# Substitutions in a minibinder against a DUF4288 domain-containing protein

The target is a DUF4288 domain-containing protein from Gammaproteobacteria.

Target sequence: MFWVIDTKVKVLPQSSLPQDGSTFYFGRSIVPDESRENAVARLTATLEEDFMLVEEVSRVATYDSQQWDTEADEDYETKESYEEARQTGGIVFGCFASELSMED

Starting binder sequence: MSSGLSEAERLLASLKRLQSEILEIEERAKNAEDLAGLLDYYKAMIFYYEDKIKKAKDPEEKRVFKRIRAFFSRRYWYVYMRLKKLLSQ

Computed backbone of the complex, before any changes:
């Protein structure tokens, strides 16, 4: 079972994430897990190991190919992340968009 | 003028051919120096395509640049996790 998880993270200066001076970043990650709660906990712990503090979990849903198999940009990126997670069996982190990049 | 394909669309079409090459390079990268070099390259590509996204005026071009950035972002994180694991030994 694959979970699609949207997060708002506060990124500390120690993080390896490429940064542009923003405080908050927004990302969608795919987590292979049988449990919703375990999937969120594993994602949160992994992000926090890299000093990305989860401020908010805005969405948690199971991946459904009928829901995300569209031509929309968001759906295409989610589908590609799902396919990688399926092939690798690991957590796949999407692109974390900075709050400043969203203001342009 | 390009009659239906932007430069970004041509780059996306060629990206599938590059995916296997990139994955092979990642597979052969075993030491911390190799992995750090890949991180530097992927980070540079992420920033490059972020700039292309900001400057793109055509929604279709912007969409394609976002897809390319997403690919490099996934490669960045994959290699980052490998490097972190290696250095924690």
């Amino acid at each position: 079972m694959f979970w699609v998880i949207d997060t708002k993270v506060k990124v500390l200066p120690q993080s390896s994430l490429p940064q542009d001076g923003s405080t908050f970043y927004f990302g969608r990650s795919i987590v292979p897990d049988e449990s919703r709660e375990n999937a969120v906990a594993r994602l949160t712990a992994t992000l926090e190991e890299d000093f990305m503090l989860v401020e908010e979990v805005s969405r948690v849903a199971t991946y459904d190919s009928q829901q995300w198999d569209t031509e929309a940009d968001e759906d295409y990126e989610t589908k590609e992340s799902y396919e990688e997670a399926r092939q690798t069996g690991g957590i796949v982190f999407g692109c974390f968009a900075s709050e400043l990049s969203m203001e342009d | 003028m390009s009659s239906g394909l932007s430069e970004a669309e041509r780059l996306l079409a060629s990206l599938k051919r590059l995916q296997s090459e990139i994955l092979e390079i990642e597979e052969r990268a075993k030491n911390a120096e190799d992995l750090a070099g890949l991180l530097d390259y992927y980070k540079a590509m992420i920033f490059y395509y972020e700039d292309k996204i900001k400057k793109a005026k055509d929604p279709e071009e912007k969409r394609v640049f976002k897809r390319i950035r997403a690919f490099f972002s996934r490669r960045y994180w994959y290699v980052y996790m490998r490097l972190k694991k290696l250095l924690s030994q």

All structures and changes in binding are computed predictions, and none has been confirmed by measurement.

## Design 1: S73F/W77F/M81F

S73F/W77F/M81F is predicted to be a large gain for binding over the starting sequence. All three positions lie on binder helix 3. Where S73 touches only target C95, F73 spans G94, C95 and F96. F77 retains the tryptophan's contacts with target M52, F93 and F96 and adds L17, while F81 reaches target F93 as well as T46. Fuller coverage of this largely hydrophobic patch probably helps, although no single substitution can be credited. This design becomes the current lead.

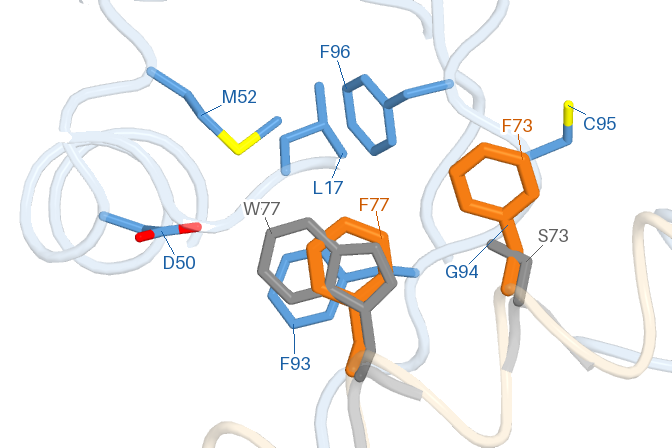
W77F and S73F near target L17, M52 and F93 to F96, with old side chains gray, new ones orange and target residues blue. Only one of the repeated predictions is pictured each time, with dashes for its possible hydrogen bonds; some don't hold up in repeat predictions, and the text doesn't count them.

## Design 2: F77L

F77L is expected to weaken the complex greatly. In the current lead, F77 rests against target L17, M52, F93 and F96. The leucine variant cannot be placed reliably, so its contacts are unknown, but a smaller aliphatic side chain may underfill this site. F77 is retained.

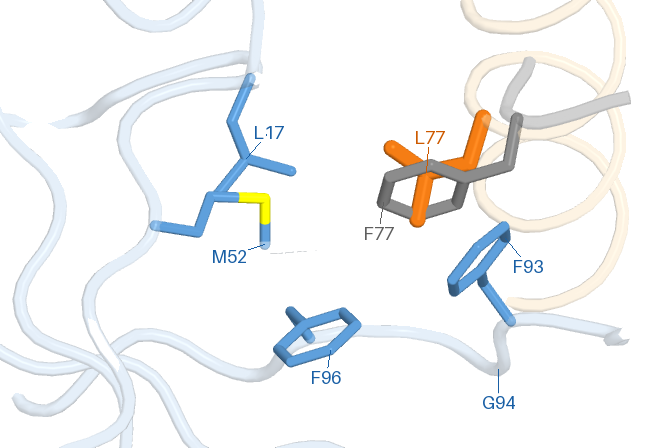
F77L with target L17, M52, F93 and F96.

## Design 3: F77D

Against the current lead, the F77D variant loses heavily on predicted affinity and is discarded. Again, no dependable bound structure emerges. Aspartate removes the ring and would put a charge among nonpolar target residues, probably at a high desolvation cost.

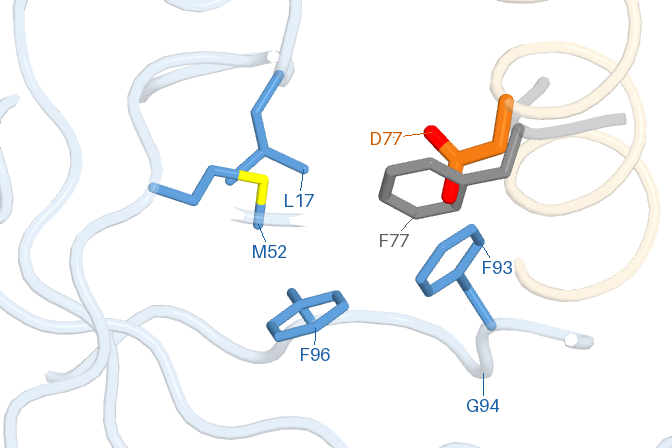
F77D with target L17, M52, F93 and F96.

## Design 4: Y76W

With Y76W in place, the target is predicted to be engaged better than by the current lead. Binder Y76, on helix 3, hydrogen-bonds to target S16 and lies against S16 and P18. Tryptophan gives up that hydrogen bonding, as does binder K43, but covers target S16, L17 and P18. Broader packing on this loop apparently outweighs the polar losses, and the design becomes the current lead.

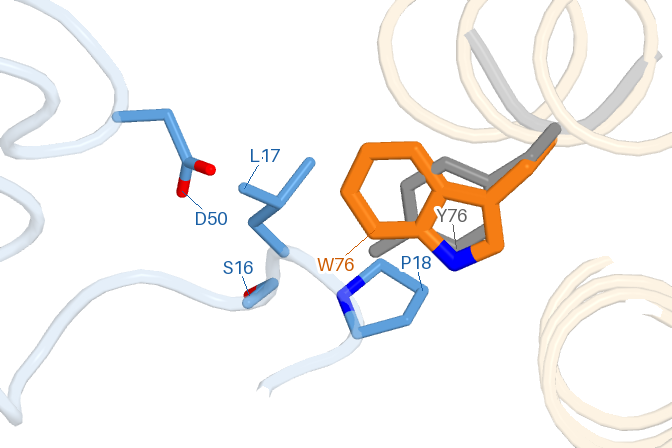
Y76W beside target S16, L17, P18 and D50.

## Design 5: R69Y

R69Y is a predicted loss for binding and is not kept. Both side chains touch target C95 from helix 3. Elsewhere, binder R67 switches its salt bridge from target E80 to D73, and binder F73 trades target G94 for L17. Removing a positive charge may be unfavorable against this acidic target, but the contacts give no clear cause.

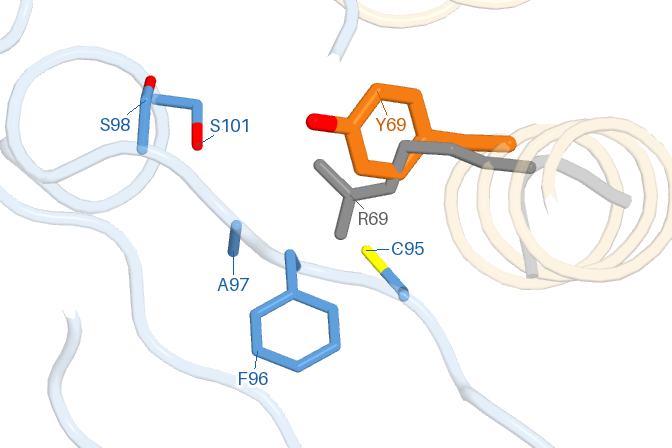
R69Y near target C95, F96, A97 and S101.

## Design 6: K66R/F77M/F81R

K66R/F77M/F81R is expected to weaken the complex severely. M77 and R81 each keep only target F93, the former losing L17, M52 and F96 and the latter T46. R66, also on helix 3, only grazes the target. Loss of the two rings is the likely cause, although their effects are not separated. The current lead stands.

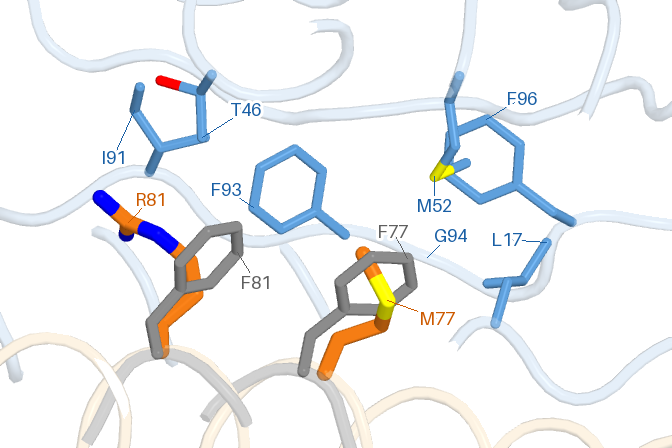
F77M and F81R with target L17, T46, M52, F93 and F96.

## Design 7: F47P/F73L/R75K

Against the current lead, the F47P/F73L/R75K variant falls far behind on predicted affinity. P47 loses the phenylalanine's contacts with target P18 and Q19 and may distort binder helix 2. L73 no longer reaches target G94, and K75 fails to keep the salt bridge to target E84. Any of these could contribute, and none is carried forward.

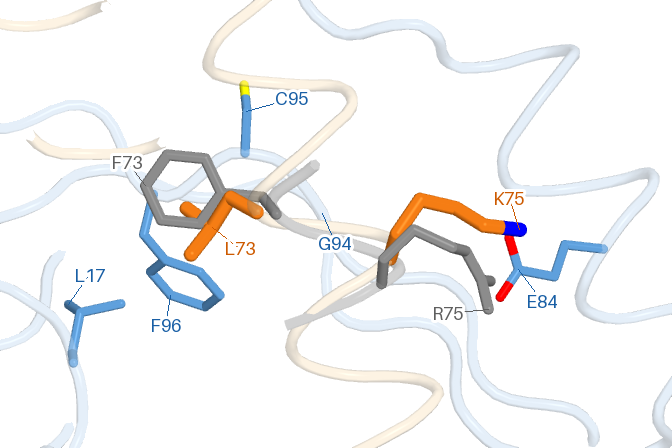
F73L and R75K with target E84, G94, C95 and F96.

## Design 8: K66R

With K66R in place, the target is modelled as engaged about as well as by the current lead. Lysine merely brushes target E77, and arginine brushes E77 and D104. Keeping the charge at such a peripheral site plausibly changes little. K66 stays.

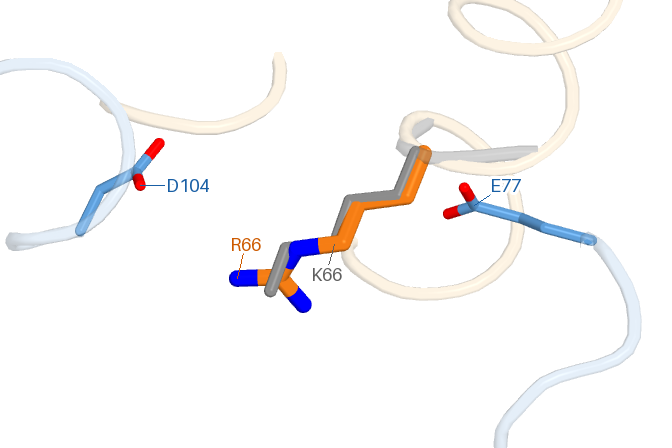
K66R near target E77 and D104.

## Design 9: E50Q/A70F/R75V

E50Q/A70F/R75V is computed to be a loss for binding. Q50, on helix 2, removes a like charge near target D20, and F70 adds target E80 and G94 to the alanine's contact with E77. However, V75 forfeits the salt bridge to target E84, and binder R67 exchanges target E80 for E71. The extra packing may not repay this disturbance of the ion pairs, and the design is dropped.

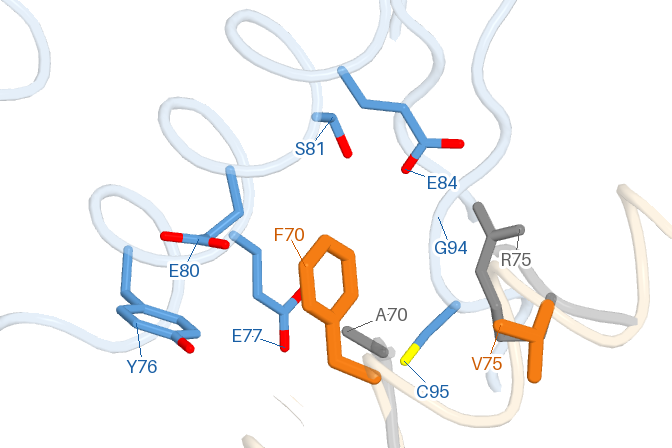
A70F and R75V with target E77, E80, E84 and G94.

## Design 10: A13L/L15F/Y80F

A13L/L15F/Y80F is expected to strengthen the complex. On helix 3, F80 still lies against target S16 and D50 but lacks the tyrosine's hydrogen bond to D50, which therefore seems dispensable. Positions 13 and 15, on helix 1, have no persistent target contact before or after and could act through the binder's fold. Binder R67 gains packing against target E80, but the contacts do not establish which substitution helps. All three enter the current lead.

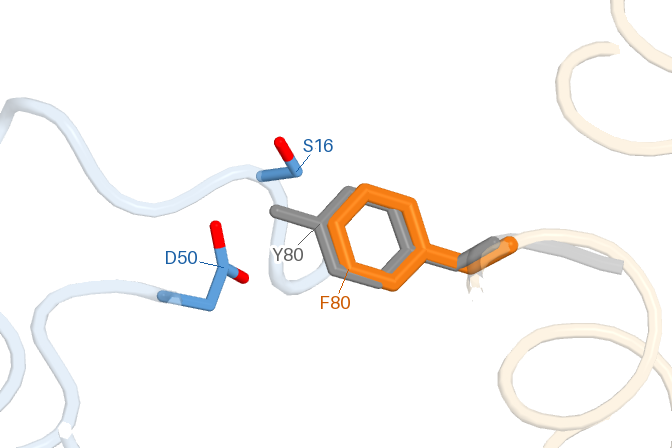
Y80F beside target S16 and D50.

## Design 11: M1S/K43T/K66R

Against the current lead, the M1S/K43T/K66R variant roughly ties on predicted affinity and is not adopted. Position 1 stays off the interface, and T43, on helix 2, preserves contact with target P18. R66 forms a salt bridge with target D73, while binder R67 and R74 lose theirs to target E80. These changes may offset one another.

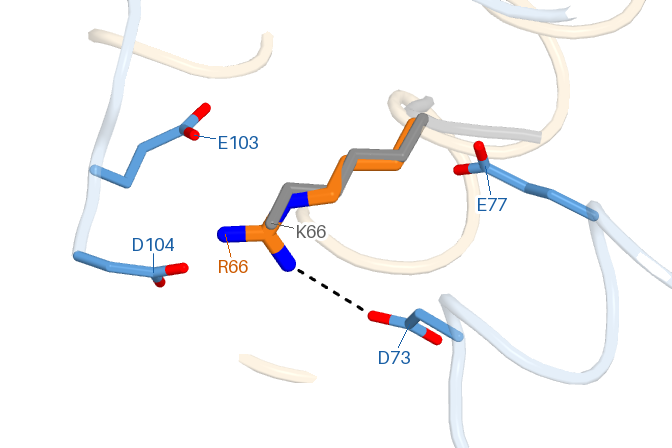
K66R with target D73, E77, E103 and D104.

## Design 12: R67K/F73L/F81I

With R67K/F73L/F81I in place, predicted engagement of the target is far worse than in the current lead. K67 pairs with target D73 instead of E80, L73 loses target G94, and I81 loses target T46. Because design 11 tolerates losing the E80 salt bridges, removal of the rings seems the likelier cause. The design is discarded.

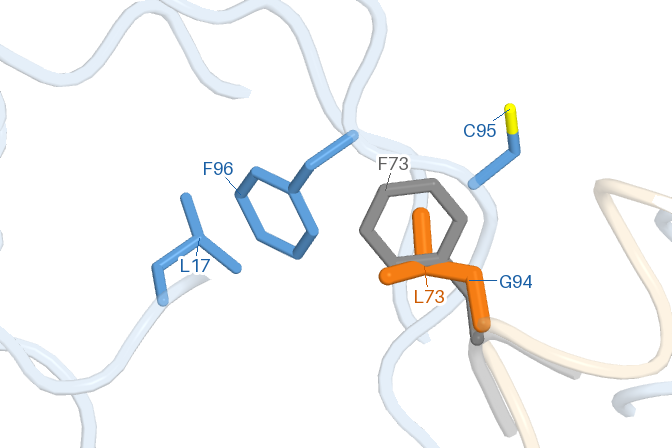
F73L with target L17, G94, C95 and F96.

## Design 13: K43T/E50F/F72L

K43T/E50F/F72L is predicted to make little difference to binding. T43 still touches target P18, and position 72, on helix 3, holds no lasting contact with either side chain. Unlike glutamate, F50 reaches target A97 and S101, but no net benefit follows. The current lead is unchanged.

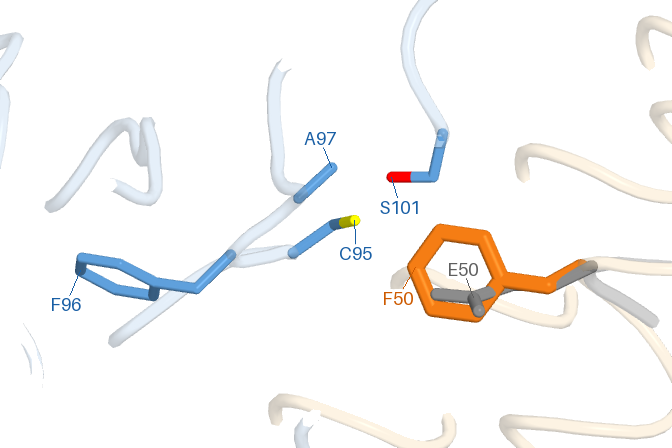
E50F near target C95, F96, A97 and S101.

## Design 14: K66R

K66R, now made on design 10, is expected to leave the complex essentially unchanged. Both side chains only skim target E77, consistent with design 8, and the substitution is not kept.

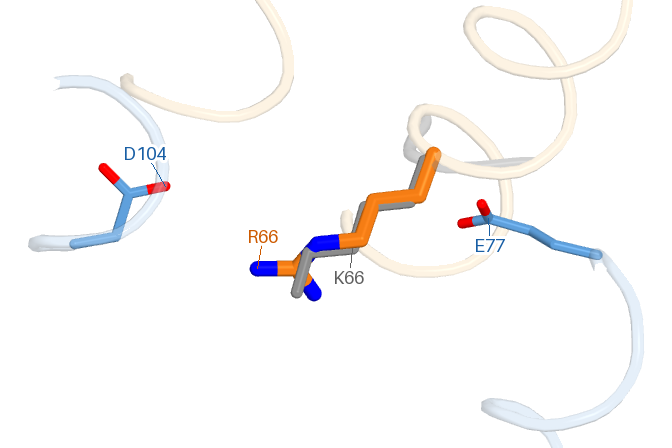
K66R beside target E77 and D104.

## Design 15: K43T/E50F/K66R

Against the current lead, the K43T/E50F/K66R variant loses on predicted affinity and is set aside. T43 keeps target P18, F50 touches target S101, and R66 remains marginal. Binder R67 disengages from target E80, and binder R69 from target C95, which may explain the decline. Each substitution also appears in a neutral design, so tolerance in one combination need not transfer to another.

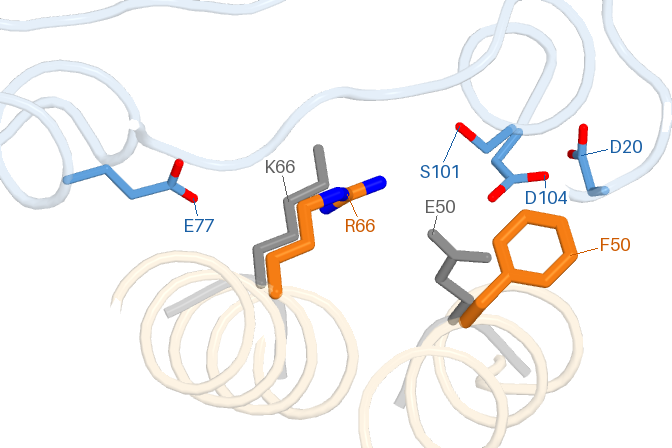
K66R and E50F with target D20, E77, S101 and D104.

## Design 16: S3E/L23K/E50F

With S3E/L23K/E50F in place, the target is predicted to be engaged less well than by the current lead. Position 3, in the N-terminal loop, and position 23, on helix 1, remain off the interface. F50 gains target S101, while binder R67 loses packing against target E80. These contacts explain little, although lysine at 23 might destabilize the binder itself. The design is not retained.

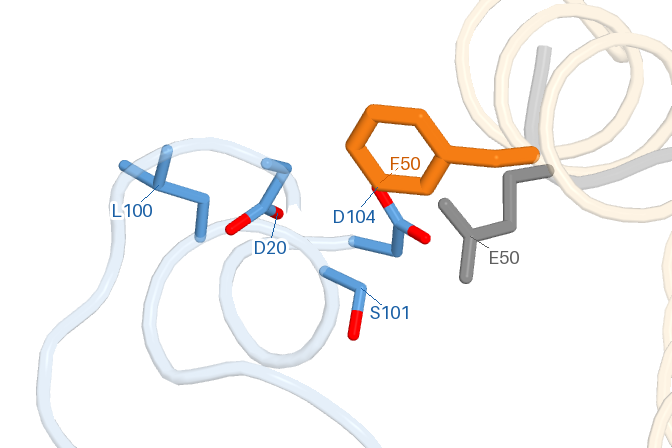
E50F near target D20, L100, S101 and D104.

## Design 17: R69F/F73Y/K84A

R69F/F73Y/K84A is a predicted loss for binding and is not adopted. F69 keeps target C95, while Y73 exchanges target G94 for L17 and hydrogen-bonds to the F96 backbone. A84, late in helix 3, abolishes the salt bridge to target E49, and binder R67 and R74 lose theirs to target E80. Poorer charge complementarity is a plausible cause, though no substitution is isolated.

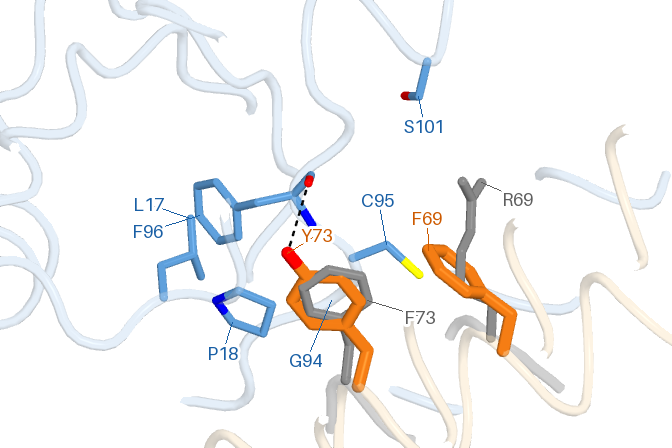
F73Y and R69F with target L17, G94, C95 and F96.

## Final design and target preferences

The best design overall is design 10, which carries A13L/L15F/S73F/Y76W/W77F/Y80F/M81F and is predicted to bind far better than the starting sequence, with a confidently modelled interface.

Final binder sequence: MSSGLSEAERLLLSFKRLQSEILEIEERAKNAEDLAGLLDYYKAMIFYYEDKIKKAKDPEEKRVFKRIRAFFFRRWFYVFFRLKKLLSQ

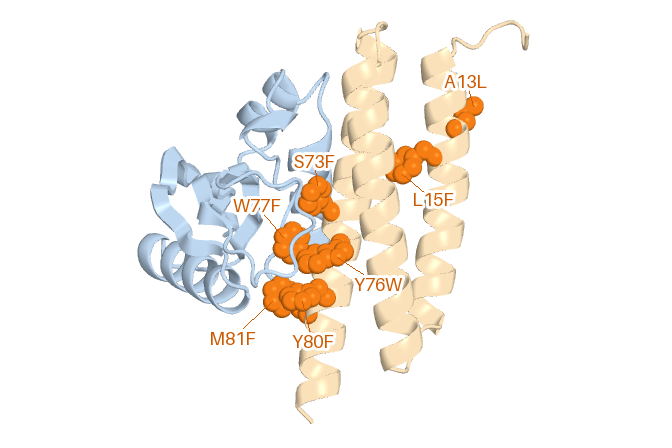
The final complex, with the target pale blue, the binder pale orange and side chains that differ from the start as orange spheres.

The predictions favor an aromatic face on binder helix 3. Phenylalanines at 73, 77 and 81 cover the target strand from F93 to F96, together with L17 and T46, and the evidence is most direct at 77. Tryptophan at 76 suits the target loop from S16 to Q19, which binder K43, I46, F47 and F80 also contact. Around this core, the favored design keeps basic residues: R67, R74 and R75 pair with target E80 and E84, K84 pairs with target E49, and R69 rests on target C95.

The predictions disfavor leucine or aspartate at 77, tyrosine at 69, and combinations that strip rings from 73 or 81, put proline at 47, or remove the charge at 75 or 84. Arginine at 66 and phenylalanine at 50 bring no predicted gain in any design that contains them.